# Fitting a nanobody to a HicB family antitoxin

An exposed strand edge offers backbone hydrogen bonds, but only to a partner that lines up with it. When that edge lies among charged side chains and greasy helical patches, a binder must also cover the nonpolar surface without stranding a charge. This is the problem posed by our target, a type II toxin-antitoxin system HicB family antitoxin from Mesorhizobium.

Target sequence: MAAERGSLICHGFRTAIDEEGMRATRYVPLINGHTGSWRVWFPDVPSFVAVGPTAADALRDAFGAVADRLDYCEAEDLPAPDPRTIDELLDDPEVKVHLSVGAKLVEM

Starting nanobody: QVQLQESGGGLVQAGGSLRLSCAASGSTGRINYMGWYRQAPGKQRELVAHSDDDGGTYYADSVKGRFTISRDNAKNTVYLQMNSLKPEDTAVYYCNAEIAETPTISIRYWGQGTQVTVSS

Here is the predicted structure of the unmutated complex.
């Protein structure tokens, strides 16, 4: 079943992240969850998942973790993960599976 | 060091059954999310089934009704029961787990994969 683009993307979370997390907003996350149990992860930084009681908490912690990863990459002279756009992620088969079961891409 | 070890793959005739296991070792963290993926030769890896710690499950349409994911938290092990197997199910099956490192961050781990071959 194909879903409309607007139903696959959510907005309005920019105030959920702090200055540290703002350095990571070029990475587009997936979010899924319900009251009390939210998960946020990044298709392009796939090593971890942030969890929290609210969407805002999980997003804050997720972007903070990516920012920490970027600091690590810089300190170790390693390349940062290559971010993809929302349109590119909408075409990724693995992302599509998550979208089909209720996850959404988050546009900051 | 956390490691995931798949087992239970092998050769089976069409219509048969196999039970895959994925055991986590070297970890004291809770497994919050578990998934089974597969990759057939020349194809992209696909998600087959997953289970979250709230009891939610997902199955790909191609396996729904035939495959069942389950977990045994006491053994840090998750299972994929595969019934009514078809030649199209032939693939390397990979276990993926998200294991808590802190209260708010879980780390994703992958197994080495186990071959499942279904002959007609």
């Amino acid at each position: 079943m194909a879903a409309e683009r607007g139903s696959l993307i959510c907005h309005g979370f920019r105030t959920a992240i702090d200055e540290e997390g703002m350095r990571a907003t070029r990475y587009v996350p997936l979010i899924n969850g319900h009251t009390g149990s939210w998960r946020v992860w990044f298709p392009d930084v796939p090593s971890f998942v942030a969890v929290g009681p609210t969407a805002a908490d999980a997003l804050r912690d997720a972007f903070g973790a990516v920012a920490d990863r970027l600091d690590y990459c810089e300190a170790e002279d390693l390349p940062a993960p290559d971010p993809r756009t929302i349109d590119e992620l909408l075409d990724d088969p693995e992302v599509k599976v998550h979208l089909s079961v209720g996850a959404k891409l988050v546009e900051m | 060091q956390v490691q995931l070890q798949e087992s239970g793959g092998g050769l089976v005739q069409a219509g048969g059954s196999l039970r895959l296991s994925c055991a986590a070792s070297g970890s004291t963290g809770r497994i919050n999310y578990m998934g089974w993926y597969r990759q057939a030769p020349g194809k992209q890896r696909e998600l087959v089934a997953h289970s979250d710690d709230d009891g939610g499950t997902y199955y790909a349409d191609s396996v729904k009704g035939r495959f069942t994911i389950s977990r045994d938290n006491a053994k840090n092990t998750v299972y994929l029961q595969m019934n009514s197997l078809k030649p199209e199910d032939t693939a390397v099956y990979y276990c993926n787990a998200e294991i808590a490192e802190t209260p708010t961050i879980s780390i994703r781990y992958w197994g080495q994969g186990t071959q499942v071959t279904v002959s007609s």

Every structure and change in binding here is predicted, not measured. Numbering runs sequentially along each chain, with no antibody scheme.

At the start, the binder's CDR3 loop follows a target strand, with T104, S106 and R108 making backbone hydrogen bonds to target V51, V49 and S47. Binder E98 forms a salt bridge with target R39, while CDR2 and the framework meet the target helix bearing E94, V97 and V101. Each mutant is made from the parent, the best binder so far.

## E to L at position 98, P to I at 103, I to Y at 105

This CDR3 mutant shows far poorer predicted binding and has no reliable pose. Leucine cannot keep E98's salt bridge to target R39, and tyrosine may be too bulky where I105 rests on target F48 and A50. P103 only grazes target V51, but the three effects cannot be separated.

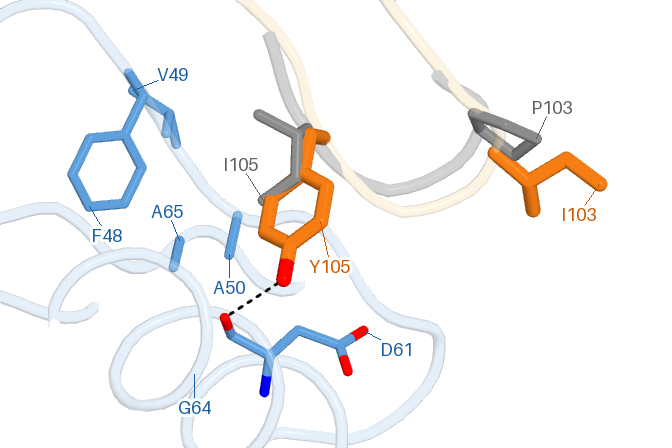
I to Y at 105 and P to I at 103 near target F48, A50, D61 and A65, with old side chains gray, new ones orange and target residues blue. These views use one predicted model apiece and draw its polar contacts as dashes; the text goes by what most predictions agree on, which may be fewer bonds.

## Y to L at position 33, R to S at 108

The mutant with L33 and S108 loses predicted affinity, and its placement is uncertain. In the parent, Y33 in CDR1 leans on target R39, and R108 lies against target S47 and V49. Both replacements are smaller and probably cover less surface.

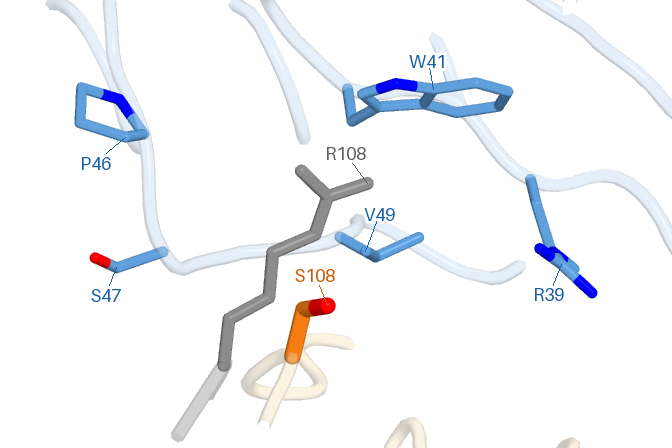
R to S at 108 beside target P46, S47 and V49.

## Y to F at position 58, T to S at 104, S to T at 106

Predicted affinity after these edits stands far below the parent's, with no dependable pose. Phenylalanine could in principle keep Y58's packing on target V97 and V101, and positions 104 and 106 bond through their backbones. The known contacts do not explain so large a loss.

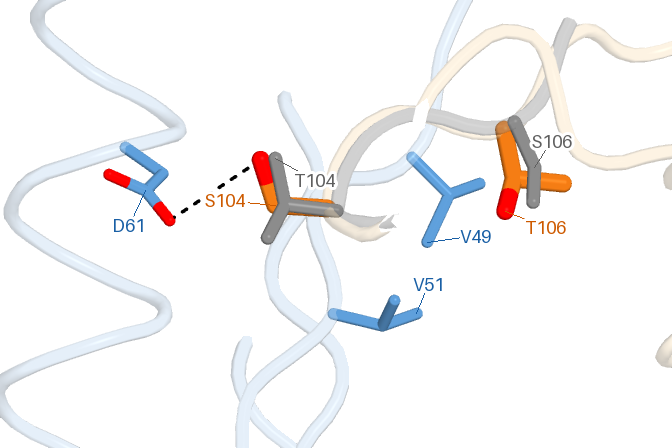
T to S at 104 and S to T at 106 beside target V49, V51 and D61.

## T to P at position 104, R to H at 108

Once P104 and H108 are in the sequence, affinity is expected to be much lower. No clear pose emerges. Proline lacks a backbone NH and could disrupt the pairing with target V51, while histidine lacks arginine's reach along target S47 and V49.

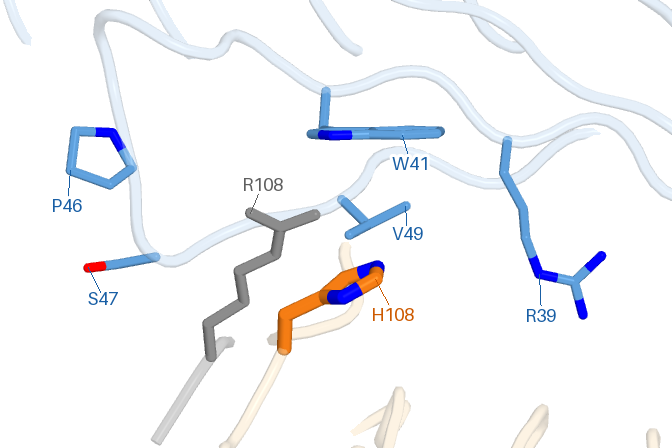
R to H at 108 near target W41, S47 and V49.

## Y to E at position 33, T to S at 104

With E33 and S104, the binder is predicted to outperform the parent. E33 still packs against target R39 and adds a salt bridge to it, while S104 keeps the backbone bond to target V51. The new charge pair is a plausible cause, though neither edit is tested alone. Both carry forward.

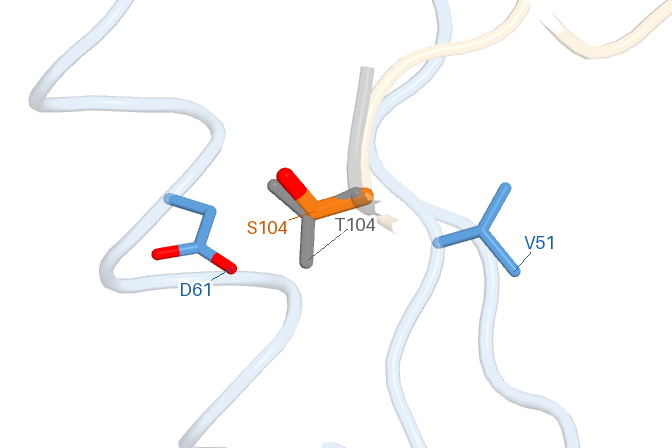
T to S at 104 beside target V51 and D61.

## S to T at position 104, R to A at 108

The mutant with T104 and A108 shows much poorer predicted binding and cannot be placed confidently. Threonine already pairs with target V51 in the starting design, so suspicion falls on alanine, which removes most of a side chain that lies against target W41 and V49 in this parent.

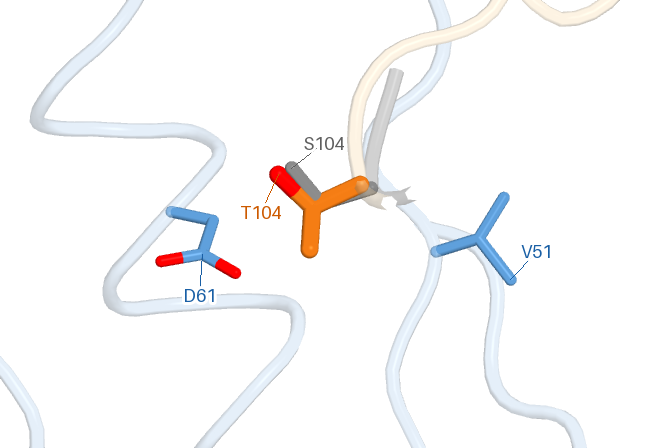
S to T at 104 beside target V51 and D61.

## D to P at position 53, P to V at 103, S to Q at 104

These edits bring a large loss in predicted affinity and leave the pose unresolved. In the parent, D53 in CDR2 makes a salt bridge with target R39, which proline cannot do. The other edits may disturb CDR3 where it meets target V51.

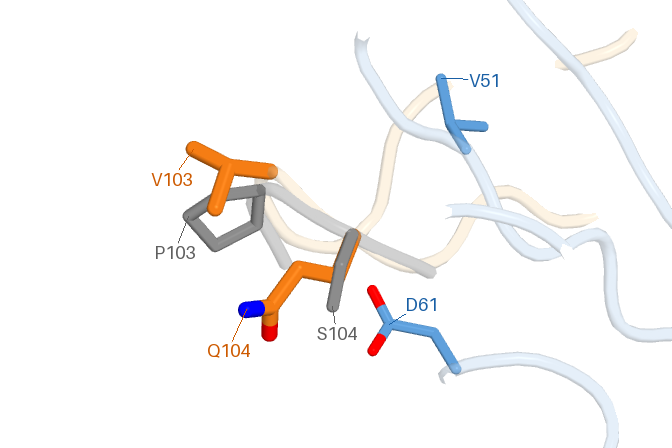
S to Q at 104 and P to V at 103 near target V51 and D61.

## E to Q at position 33, D to F at 52, S to Y at 106

Predicted affinity with Q33, F52 and Y106 stands above the parent's. Q33 trades the salt bridge to target R39 for a hydrogen bond. F52 reaches target V101, whereas aspartate had no steady partner. Y106 keeps its backbone bond to target V49 and lays its ring on target V51.

Elsewhere, binder S104 gains a hydrogen bond to target D61, R108 gains one to the backbone of target P46, and Y58 settles on target V97. Binder D53, I107 and R108 lose contacts with target R39, F48 and W41, respectively. The added packing and hydrogen bonds may outweigh these losses. This mutant becomes the parent.

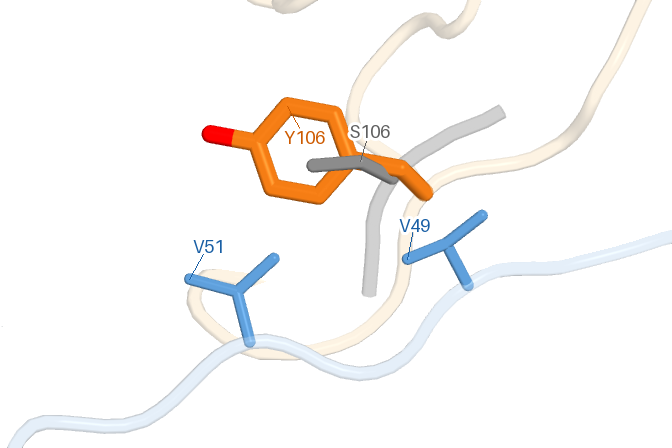
S to Y at 106 beside target V49 and V51.

## S to E at position 104, Y to I at 106, R to H at 108

Once these edits are in, computed affinity is far lower, and no trustworthy pose remains. Glutamate would put a negative charge beside target D61, where serine makes a hydrogen bond. The mutant also gives up the ring on target V51 and the arginine that reaches target P46.

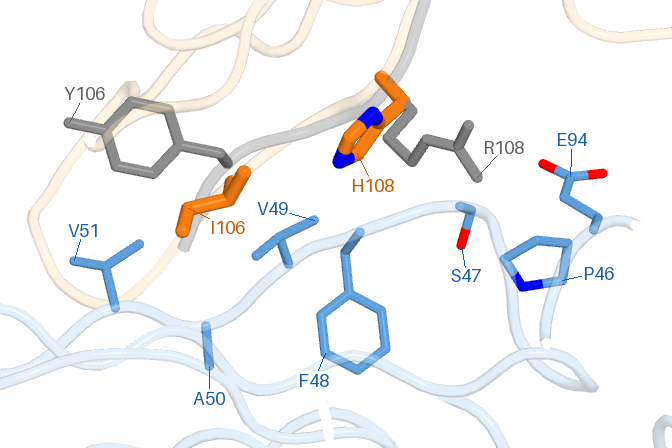
R to H at 108 and Y to I at 106, overlaid on the parent's pose, near target P46, S47, V49 and V51.

## Y to K at position 58, S to R at 104

With K58 and R104, the binder is predicted to fall far short of the parent. R104 keeps the backbone bond to target V51 and forms a salt bridge with target D61. However, K58 only brushes target V101, where tyrosine covered both V97 and V101. The lost packing may cost more than an exposed charge pair returns.

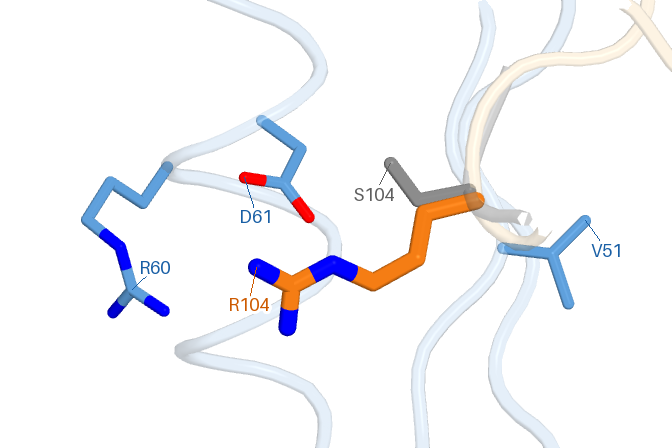
S to R at 104 near target V51, R60 and D61.

## S to F at position 104, R to Y at 108

The mutant with F104 and Y108 shows far poorer modelled binding, without a settled pose. Phenylalanine cannot replace serine's hydrogen bond to target D61, and a rigid tyrosine may not follow target P46 through V49 as flexible arginine does.

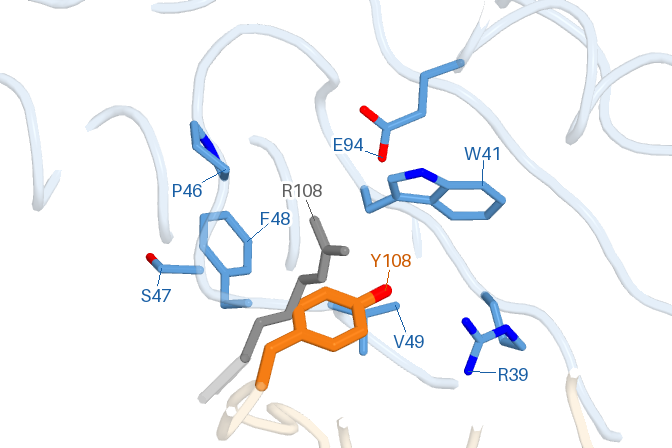
R to Y at 108 beside target P46, S47, F48 and V49.

## N to Y at position 32, Y to E at 58

The mutant with Y32 and E58 gains predicted affinity. In CDR1, asparagine only skims target R39 and V51, whereas tyrosine packs against both and hydrogen bonds to target S37. E58 leaves target V97 but stays on V101 and bonds to the target's own N32.

Binder Y37, L47 and F52 gain packing on target H98, V101 and R39, respectively. Binder Q33 loses its hydrogen bond to target R39, and binder R45 its salt bridge to target E94. Fuller packing appears to compensate, and both edits carry forward.

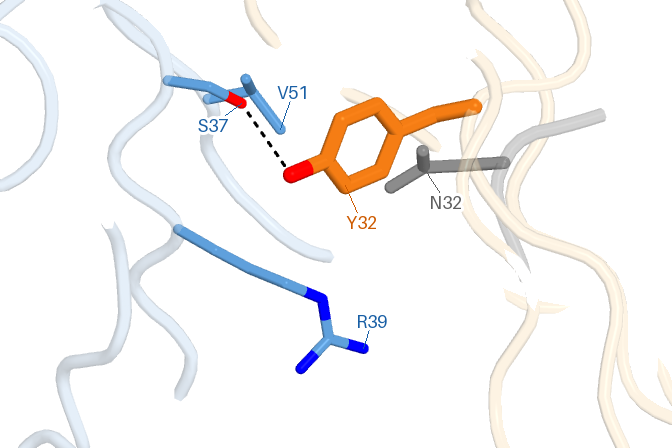
N to Y at 32 beside target S37, R39 and V51.

## Y to H at position 59, A to E at 100, R to H at 108

Predicted affinity after these edits stands below the parent's. Position 59 still only grazes target V101, and binder position 100 has no steady contact either way. H108 keeps the backbone pairing but loses the bond to target P46 and the packing on target S47, the likeliest source of the decline.

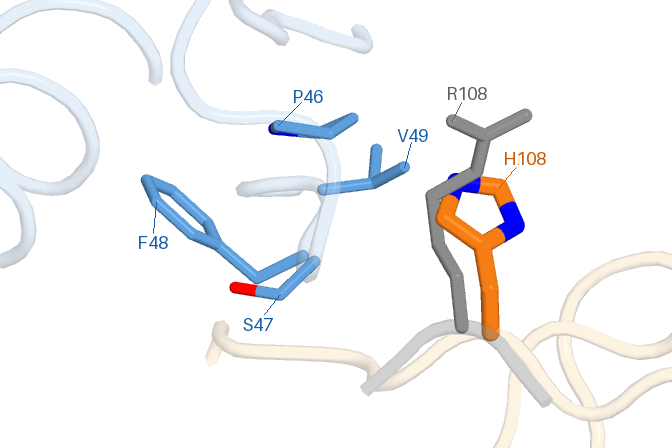
R to H at 108 beside target P46, S47, F48 and V49.

## G to S at position 56, I to Y at 107, R to H at 108

Once S56, Y107 and H108 are present, expected affinity is much lower and the pose is doubtful. In the parent, G56 has no steady partner and I107 only skirts target S47, F48 and R69. Altered loop shape or crowding might compound the loss of arginine.

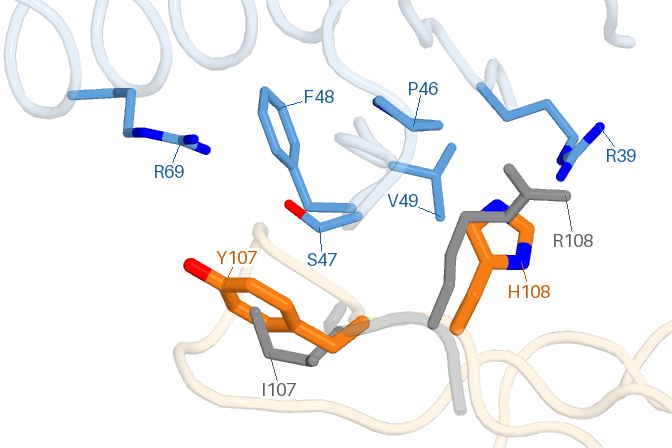
R to H at 108 and I to Y at 107 near target S47, F48 and R69.

## Y to F at position 32, I to L at 107

With F32 and L107, the binder is predicted to underperform the parent. F32 keeps the packing on target R39 and V51 but has no hydroxyl for target S37. L107 makes the same faint contacts as isoleucine, which suggests that the missing hydrogen bond matters.

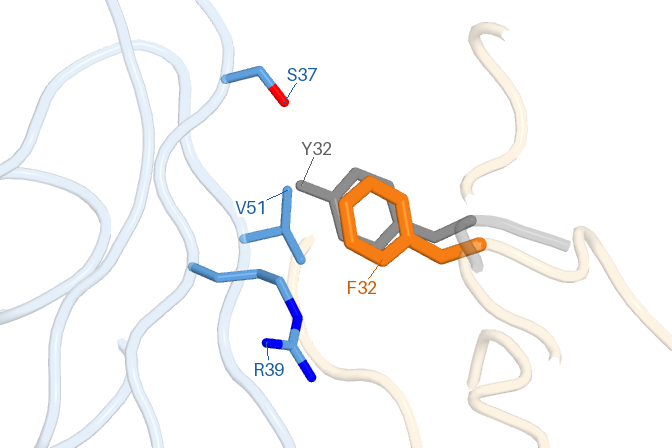
Y to F at 32 beside target S37, R39 and V51.

## Y to A at position 106, I to L at 107, R to G at 108

This mutant shows far poorer predicted binding. The backbone bonds to target V49 and S47 survive, but the packing from positions 106 and 108 disappears, along with the bond to target P46. L107 stays peripheral. Binder Y32 lets go of target S37 and R39, while Y37 leaves target H98 and joins L47 on target E94. Backbone pairing alone seems insufficient.

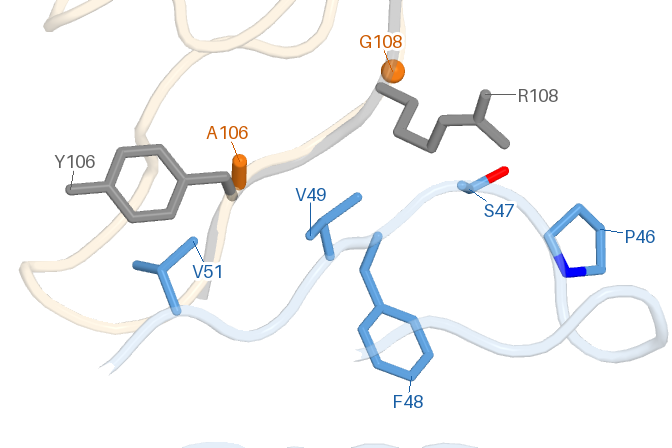
R to G at 108 and Y to A at 106 along target P46, S47, F48, V49 and V51.

## What this target wants

The best design carries N to Y at position 32, Y to Q at 33, D to F at 52, Y to E at 58, T to S at 104 and S to Y at 106. Its predicted binding is far better than the starting design's, and its interface is modelled with confidence.

Final sequence: QVQLQESGGGLVQAGGSLRLSCAASGSTGRIYQMGWYRQAPGKQRELVAHSFDDGGTEYADSVKGRFTISRDNAKNTVYLQMNSLKPEDTAVYYCNAEIAETPSIYIRYWGQGTQVTVSS

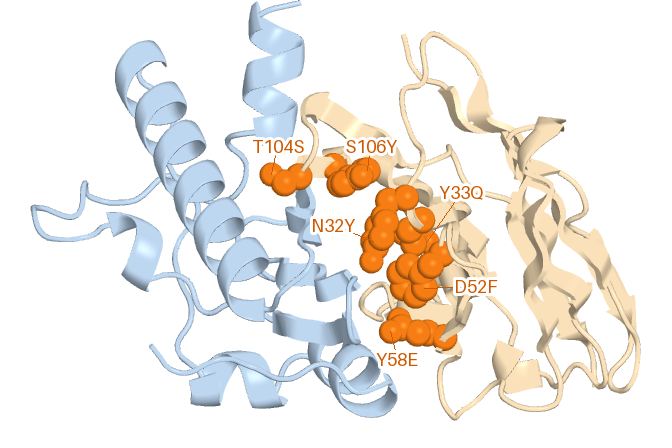
The final complex, with the target pale blue, the binder pale orange and side chains that differ from the start as orange spheres.

The predictions favor a CDR3 that pairs with the target strand at binder positions 104, 106 and 108 and covers it with side chains. That means a small hydroxyl at 104 for target D61, isoleucine at 105 against target F48 and A50, an aromatic ring at 106 on target V51, and arginine at 108 reaching target P46.

Around target R39, they favor an acid at binder position 98 and rings at 32 and 52, with a hydroxyl at 32 for target S37. Binder Y37 and L47 cover the target helix, while D54 and E58 offer hydrogen bonds to target H34 and N32.

They argue against replacing binder R108, shrinking Y106, or putting proline or a large residue at 104. Because every mutant combines edits, these preferences are inferences. Even a new salt bridge is no guarantee of better predicted binding when packing is lost elsewhere.